# Nanobody design against a Desulfuromonas C_GCAxxG_C_C family protein

The target was a C_GCAxxG_C_C family protein from Desulfuromonas sp., or possibly one domain of it. The site was a mostly helical surface with adjoining loops, where acidic side chains and arginines lay among a few aromatic and small nonpolar residues.

Target sequence: MKLFARWKRKKILADPGVDVAERAARLYDAGYNCAQAVLQANCPEVSDGLVEMADVFGGGIDDSKCLCGAVTGGTMALSLRGKKKKASMLVERFRQEYRTTCCKGLTARFEWNSKEHITNCRDMTARTAEMVAELLRE

Starting nanobody: QVQLVESGGGLVQAEGSLRLSCLVSGDISSIVFIGWYRQAPGKQREFVARINSIDRTFYADSVRGRFTISKDNSKKTLYLQMGSLQPEDTAVYYCRLLERASYWGQGTQVTVSS

Structure prediction before any mutation:
């Protein structure tokens, strides 16, 4: 799976005609978790080592359902782009749209790893990558 | 081959209402979401509202409580009911479908006079 994801990753990141939300959704579909997808979509030149480090944030920090991995991946992207001070703005915009940053609250209605759960996270991953790009442009 | 055509824009007085429509045509298999974005002059395009593939709705904080997104699957149409309109809502409104690719409509102008 990770070997195929690396192949698809290179192809996805090289396509100049897609927006950041589309990149994040495609990366998520390729097997990256939400943190890795948001990070790479906004920072396409990020090192493999940092992408591997972001793996721990999947499932709300190693499936603990704590902090949404899309948010943590987004804060990493903001920091790498020299916009660390915007991390709290990302958290606030996420809360305004989703009411919580906690995976437990975001996914409470879904069985863990169900089709519905994965589909909901795919949506959040794409939209959060877009929020990061919006903040980077402001 | 997905096409999105917006309609229903126009000029409206502050505190007024307007309903936008987006007709979806083409073969749609697996969506991430479908929704509305807007772009005011001199500003970047911003998210307004969306429905994901499990029918959950999401709103930008600036429109929550005033706008309602809905769809009619039989008519393949997405709607945005906009109420309590303010001059700050003046923008070109775009329908967007995110699937394997991102599809955008041509936009429809909404102008709210003070």

All structures and binding outcomes here were computed, with no affinity measurements to support them. Residues are numbered sequentially along each chain, without an antibody numbering scheme.

In the starting model, the binder's CDR1 lay against target Arg122 and Asp123, while CDR2 reached from target Glu97 and Tyr98 across to Phe110 and Asp123. CDR3 met the target between Asp19 and Arg26 and at Glu130, and several framework residues also made contact. Each round was built on, and compared with, the best design so far, called the parent sequence.

Round 1. Ile54Met + Arg100Gln left predicted binding about the same, and the parent sequence stayed. In CDR2, Ile54 had rested against target Phe110, Glu116, Thr119 and Asn120, whereas methionine kept only Glu116 and Thr119. In CDR3, position 100 hydrogen-bonded to target Arg26 through the backbone both before and after, which may explain why a different side chain was tolerated.

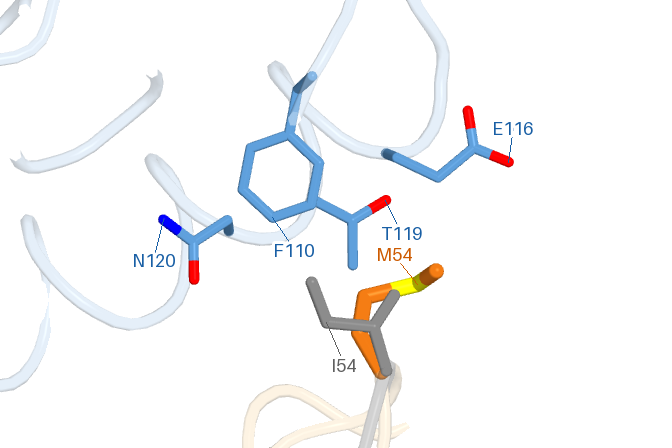
Binder Ile54Met, with the old side chain in gray, the new one in orange, and target Phe110, Glu116, Thr119 and Asn120 in blue. Throughout, dashed lines are the polar contacts of just the one model drawn; the text follows the consensus of the predictions, so the two can differ.

Round 2. Leu98Thr was predicted to impair binding and was dropped. This CDR3 leucine had packed against target Ala21 and Glu22. The edited binder could not be placed reliably, so its contacts were unknown. Threonine, being shorter and more polar, probably covered that patch of helix less well.

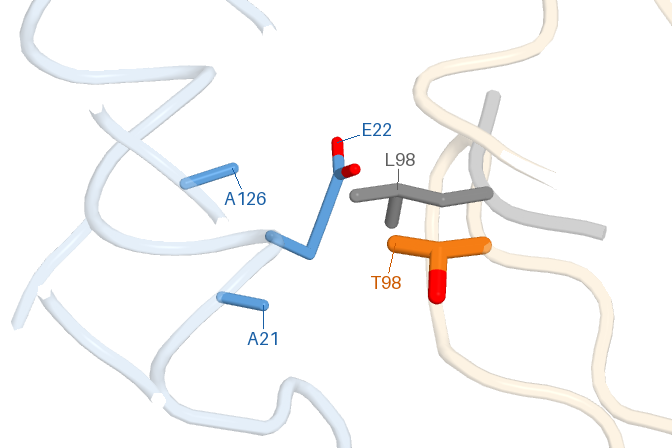
Binder Leu98Thr with target Ala21, Glu22 and Ala126.

Round 3. Arg100Ser + Ala101Arg was predicted to improve binding, and both edits entered the parent sequence. In CDR3, Ser100 retained the backbone hydrogen bond to target Arg26. Ala101 had only grazed target Glu22, but Arg101 formed a backbone hydrogen bond with it, despite bringing a positive charge near target Arg26. The loop may have settled better against the helix, although neither edit was tested alone.

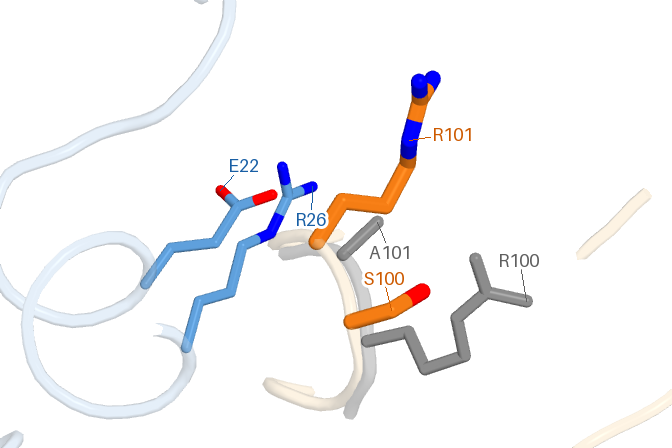
Binder Arg100Ser + Ala101Arg beside target Glu22 and Arg26.

Round 4. Arg96Gln + Ser102Met was rejected, as it was predicted to impair binding severely. In CDR3, Arg96 had formed salt bridges with target Asp19 and Glu130, while Ser102 had hydrogen-bonded to target Asp19 and, through the backbone, Glu22. No dependable pose emerged for the variant. Removing a positive charge from between two carboxylates was a plausible cause, though losing the serine hydroxyl could have contributed.

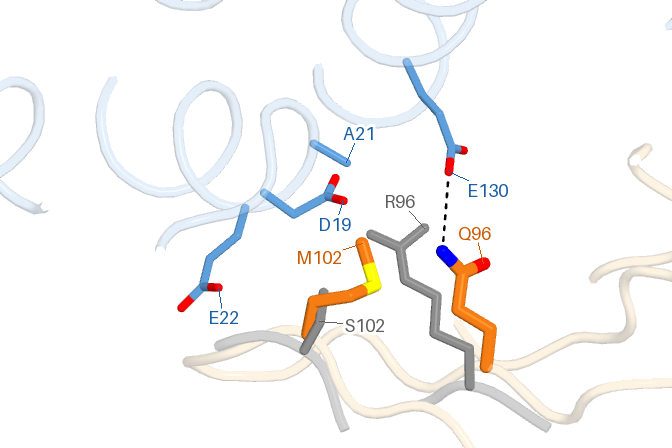
Binder Arg96Gln + Ser102Met with target Asp19, Ala21, Glu22 and Glu130.

Round 5. Arg50Gln + Arg96Tyr was predicted to impair binding greatly and was not kept. Arg50 in CDR2 had made salt bridges with target Glu97 and Asp123, hydrogen-bonded to Tyr98 and lain against Arg127. Binder Arg96 had paired with target Asp19 and Glu130. The new complex was too uncertain to interpret, but neither neutral replacement could form a salt bridge, which likely left both acidic pairs without their partners.

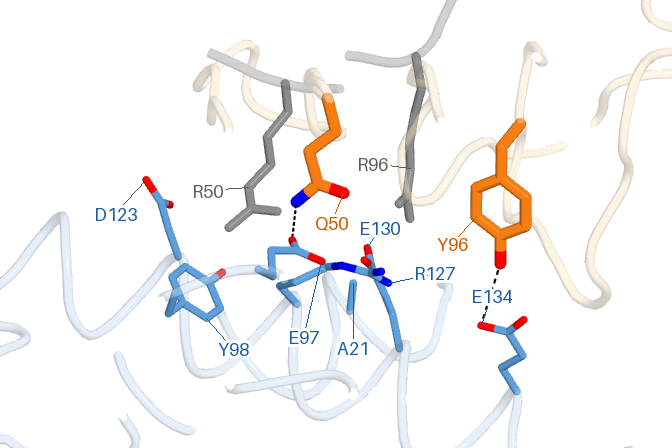
Binder Arg50Gln + Arg96Tyr among target residues including Glu97, Tyr98, Asp123, Arg127 and Glu130.

Round 6. Arg56Leu, predicted to improve binding, was carried forward. The CDR2 arginine had hydrogen-bonded to target Asn120 but sat near the like charge of target Arg109. Leucine made only light contact with target Arg109, Phe110 and Asn120, and binder Ser30 gained a hydrogen bond to target Arg122. Relief of charge repulsion apparently outweighed the lost bond.

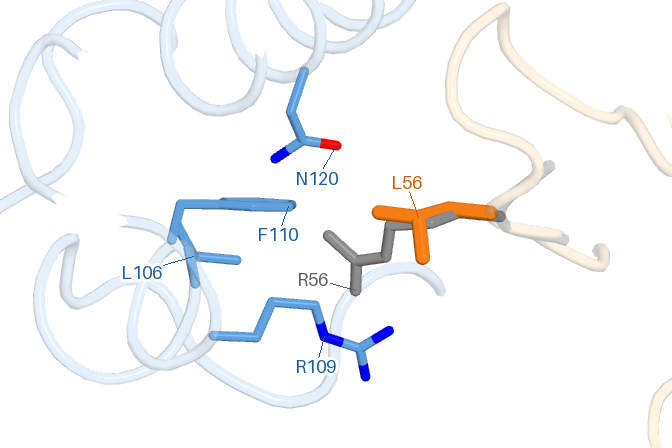
Binder Arg56Leu near target Leu106, Arg109, Phe110 and Asn120.

Round 7. Ser30Asn + Phe58Tyr was predicted to improve binding and joined the parent sequence. In CDR2, Tyr58 preserved the ring packing against target Tyr98 and added a hydrogen bond to target Asn120, against which binder Leu56 now also packed. In CDR1, the serine's hydrogen bond to target Arg122 gave way to a backbone one. The added hydroxyl offered a reasonable explanation, but the pair of edits left the credit unresolved.

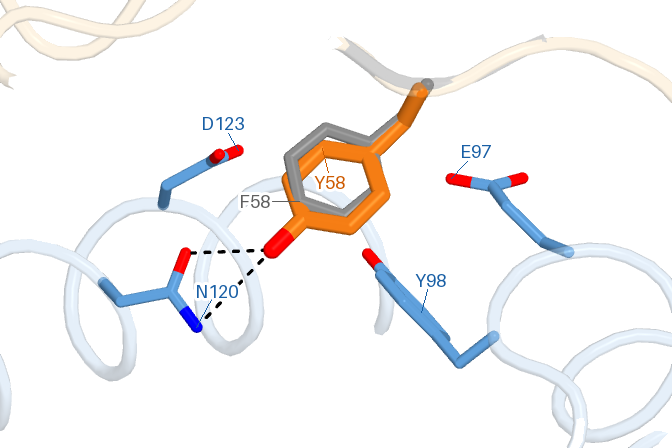
Binder Phe58Tyr with target Glu97, Tyr98, Asn120 and Asp123.

Round 8. Phe33Leu was predicted to impair binding sharply, so phenylalanine stayed. This CDR1 residue had only brushed target Asp123 and Ala126, and leucine still brushed Asp123. Elsewhere, binder Ser102 lost its backbone hydrogen bond to target Glu22. These contacts did not explain so large an effect; the ring may have supported the shape of the binder's own loops.

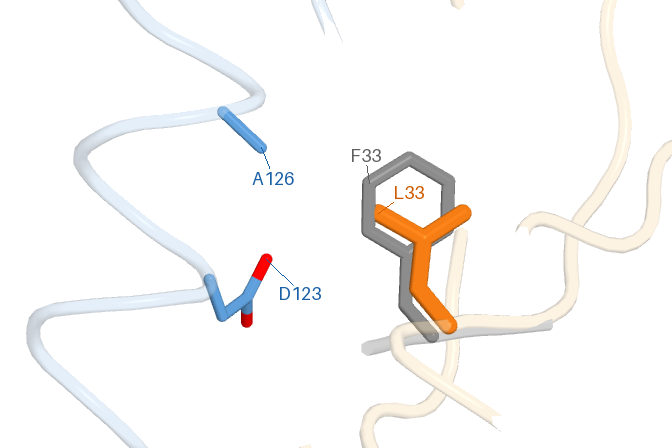
Binder Phe33Leu beside target Asp123 and Ala126.

Round 9. For Ser100Gly + Arg101Phe, the prediction was impaired binding, and the pair was discarded. Gly100 kept the backbone hydrogen bond to target Arg26. Arg101 had scarcely touched target Glu22 and Arg26 in the current parent model, whereas Phe101 packed against Glu22 and made a backbone hydrogen bond to it. The added contacts did not account for the result. Glycine may have loosened CDR3, or a nonpolar ring may have suited this charged patch poorly.

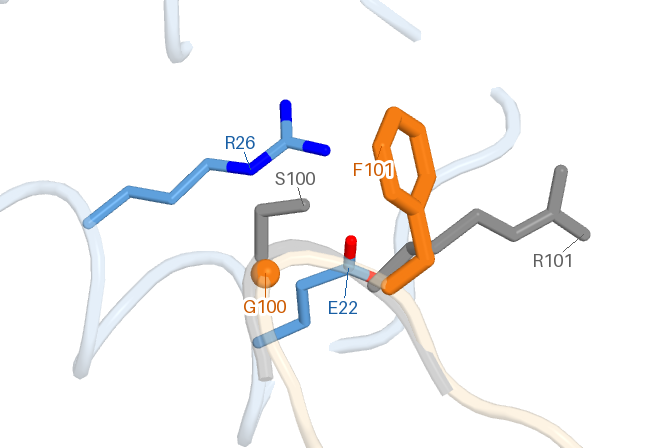
Binder Ser100Gly + Arg101Phe with target Glu22 and Arg26.

Round 10. Asn52Val + Leu98Ser was predicted to impair binding heavily and went no further. Asn52 in CDR2 had hydrogen-bonded to target Asn120 and Asp123, and binder Leu98 had covered target Ala21 and Glu22. The variant had no trustworthy placement. Valine cannot make side-chain hydrogen bonds and serine offers little nonpolar surface, so either loss could have mattered, the latter in keeping with round 2.

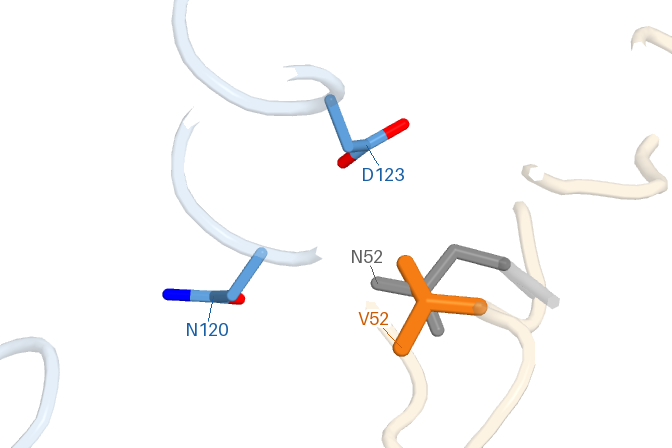
Binder Asn52Val next to target Asn120 and Asp123.

Round 11. Asn30Val + Arg50Tyr was set aside, being predicted to impair binding by a wide margin. Val30 lacked the earlier backbone hydrogen bond to target Arg122. Tyr50 hydrogen-bonded to target Tyr98 and Asp123 and packed against both and Arg127, but the salt bridges to Glu97 and Asp123 were gone. Framework Gln44 also lost its hydrogen bonds to target Arg137 and Glu138. Together with round 5, this suggested a need for positive charge at position 50, though it was never edited alone.

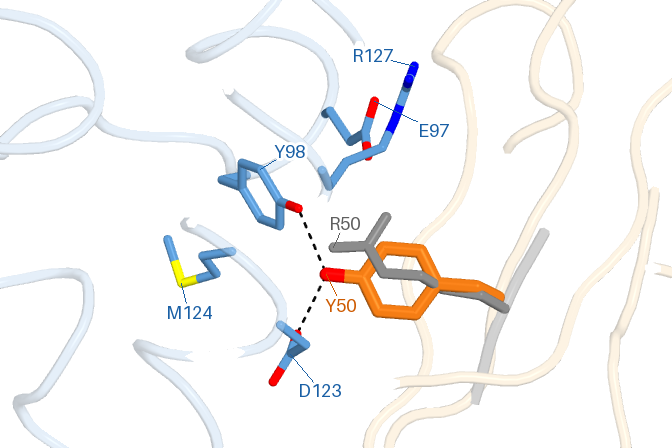
Binder Arg50Tyr among target Glu97, Tyr98, Asp123, Met124 and Arg127.

Round 12. Asn30Glu made no appreciable difference to predicted binding, and the parent sequence was retained. The backbone hydrogen bond to target Arg122 disappeared, and glutamate made only glancing contact with that arginine despite its opposite charge. The bond therefore seemed to contribute little, which pointed toward Arg50Tyr as the larger problem in round 11.

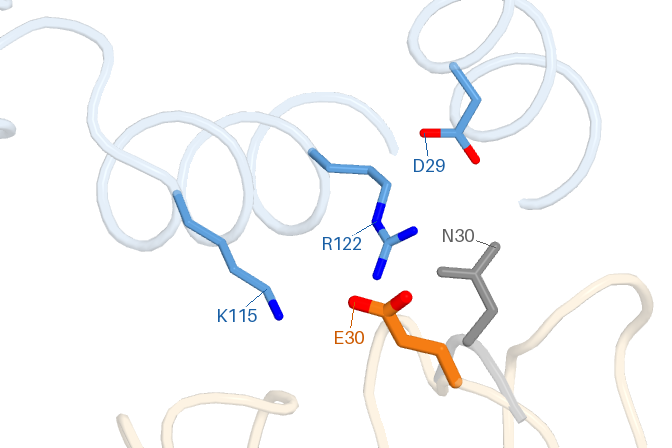
Binder Asn30Glu with target Asp29, Lys115 and Arg122.

Round 13. Asn30Asp + Tyr58Phe was predicted to impair binding and was not adopted. Asp30 exchanged the backbone hydrogen bond to target Arg122 for a salt bridge. Phe58 still leaned on target Tyr98 but could not hydrogen-bond to target Asn120, and binder Leu56 lost its packing there too. This mirrored round 7 and supported the inference that the tyrosine hydroxyl was worth more than a charge pair at position 30.

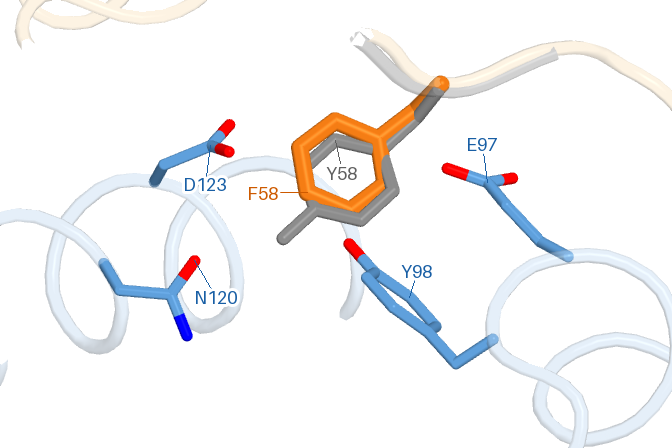
Binder Tyr58Phe near target Glu97, Tyr98, Asn120 and Asp123.

Round 14. With Val32Thr + Arg101Asn, binding was predicted to be impaired, leaving the parent sequence unchanged. In CDR1, Val32 had packed against target Arg122 and Asp123; threonine instead hydrogen-bonded to target Glu22 and Arg122. Position 101 went from faint contact with target Glu22 and Arg26 to Arg26 alone. Binder Gln44 lost its bonds to target Arg137 and Glu138, as did binder Ser102 its backbone bond to target Glu22. The new polar contacts apparently failed to repay those losses.

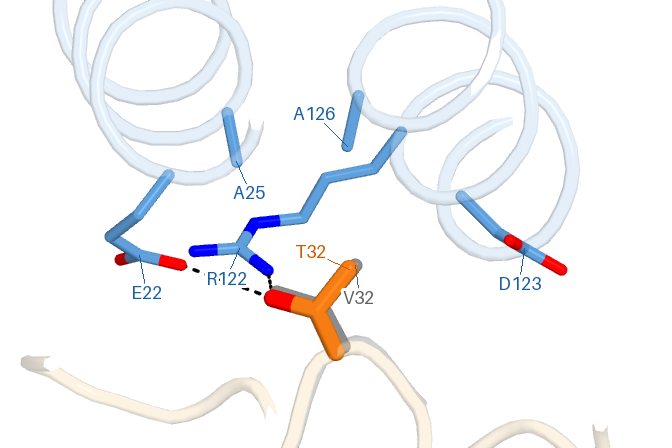
Binder Val32Thr with target Glu22, Ala25, Arg122, Asp123 and Ala126.

Round 15. Ile54Phe was predicted to impair binding, so isoleucine remained. It had fitted against target Phe110, Glu116 and Thr119, while phenylalanine kept the first two and lost Thr119. Since the methionine tolerated in round 1 had preserved the Thr119 contact, an aliphatic chain may have followed this surface better than a rigid ring.

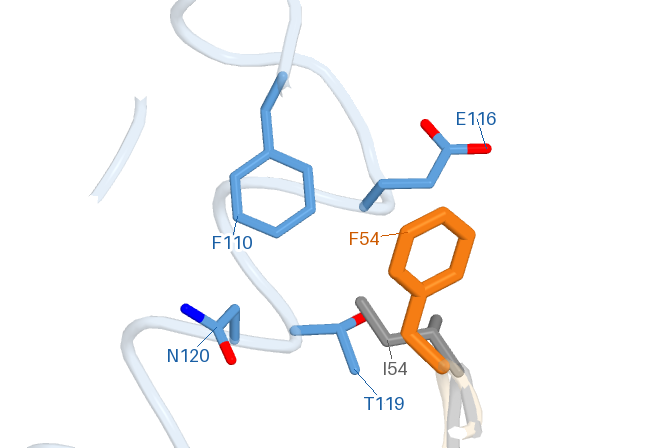
Binder Ile54Phe beside target Phe110, Glu116, Thr119 and Asn120.

Round 16. Arg96Tyr + Ser102Thr, predicted to impair binding strongly, was rejected. The salt bridges to target Asp19 and Glu130 vanished, Tyr96 merely skimmed target Arg127 and Glu130, and the binder shifted. Thr102 hydrogen-bonded to target Asp19 and Glu130 in place of the serine's contacts with Glu22. Framework Tyr37 moved from target Glu130 to Glu97, binder Phe33 met target Arg127, and binder Gln44 lost its bond to target Arg137. The rearrangement suggested that Arg96 had helped hold the binder in register.

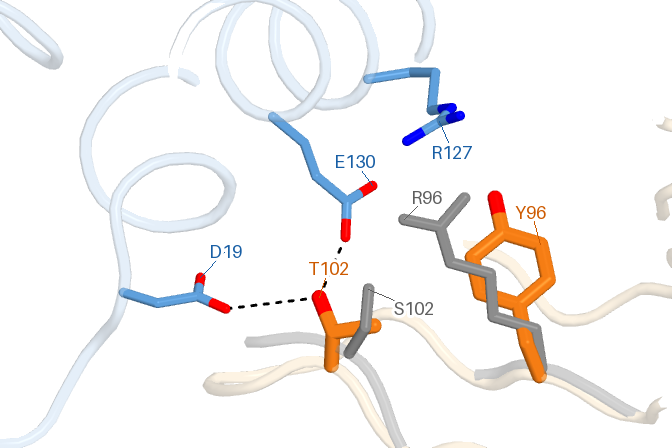
Binder Arg96Tyr + Ser102Thr with target Asp19, Arg127 and Glu130, the parent binder superposed on the new pose.

Round 17. Tyr58Trp + Arg96Leu was predicted to impair binding severely, and neither edit was kept. Binder Tyr58 had engaged target Tyr98 and Asn120, and Arg96 had bridged target Asp19 and Glu130. The variant's position could not be established. Tryptophan's bulk and missing hydroxyl may have hurt, but the outcome also matched every other round that removed Arg96.

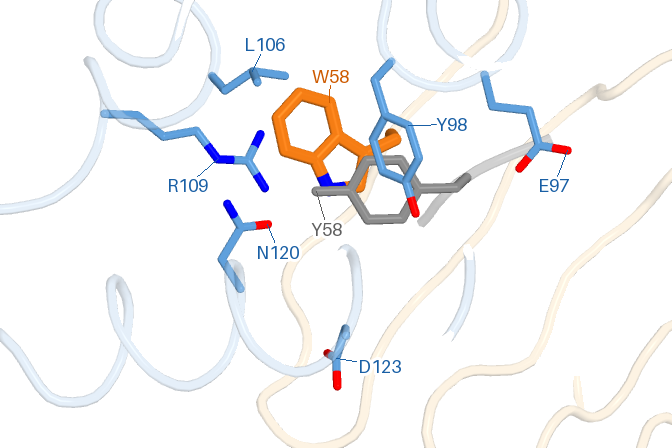
Binder Tyr58Trp among target Glu97, Tyr98, Leu106, Arg109, Asn120 and Asp123.

The best design was the parent sequence from round 7, carrying Ser30Asn + Arg56Leu + Phe58Tyr + Arg100Ser + Ala101Arg. Together these edits were predicted to improve binding greatly over the start, and the interface was modelled with confidence.

Final sequence: QVQLVESGGGLVQAEGSLRLSCLVSGDISNIVFIGWYRQAPGKQREFVARINSIDLTYYADSVRGRFTISKDNSKKTLYLQMGSLQPEDTAVYYCRLLESRSYWGQGTQVTVSS

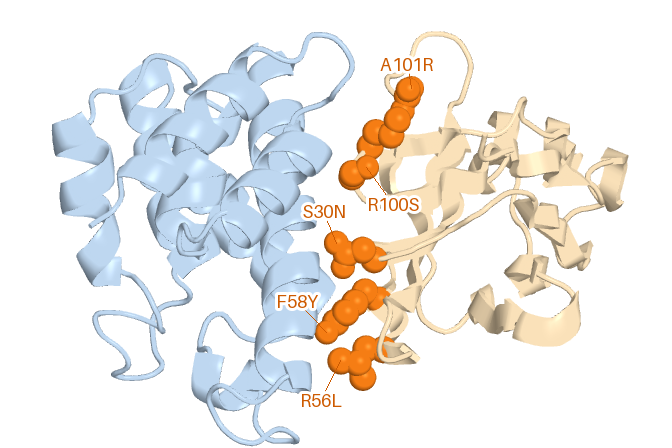
The whole final complex, with the target in pale blue, the binder in pale orange and side chains that differ from the start as orange spheres.

Against this target, the predictions favored binder arginines placed between acidic residues: Arg50 at target Glu97 and Asp123, and Arg96 at target Asp19 and Glu130. Every variant lacking either fared far worse, although each also carried another edit. Beside target Arg109, by contrast, leucine was preferred to arginine at binder position 56.

Around those salt bridges, the models favored aliphatic side chains: binder Leu98 against target Ala21 and Glu22, Ile54 against target Phe110, Glu116 and Thr119, and, less certainly, Val32 against target Arg122 and Asp123. Paired edits supported hydrogen-bonding side chains near target Asn120, supplied by binder Asn52 and Tyr58. The unedited framework residues Tyr37, Gln44, Phe47, Asp61 and Arg64 extended the interface. Binder positions 30 and 100, which bonded through the backbone, accepted several side chains.

The predictions argued against neutral residues at binder positions 50 and 96, small polar ones at 98, phenylalanine at 54, and leucine in place of Phe33, however little that ring touched the target. New contacts generally did not improve predicted binding when established packing or salt bridges were given up to make them.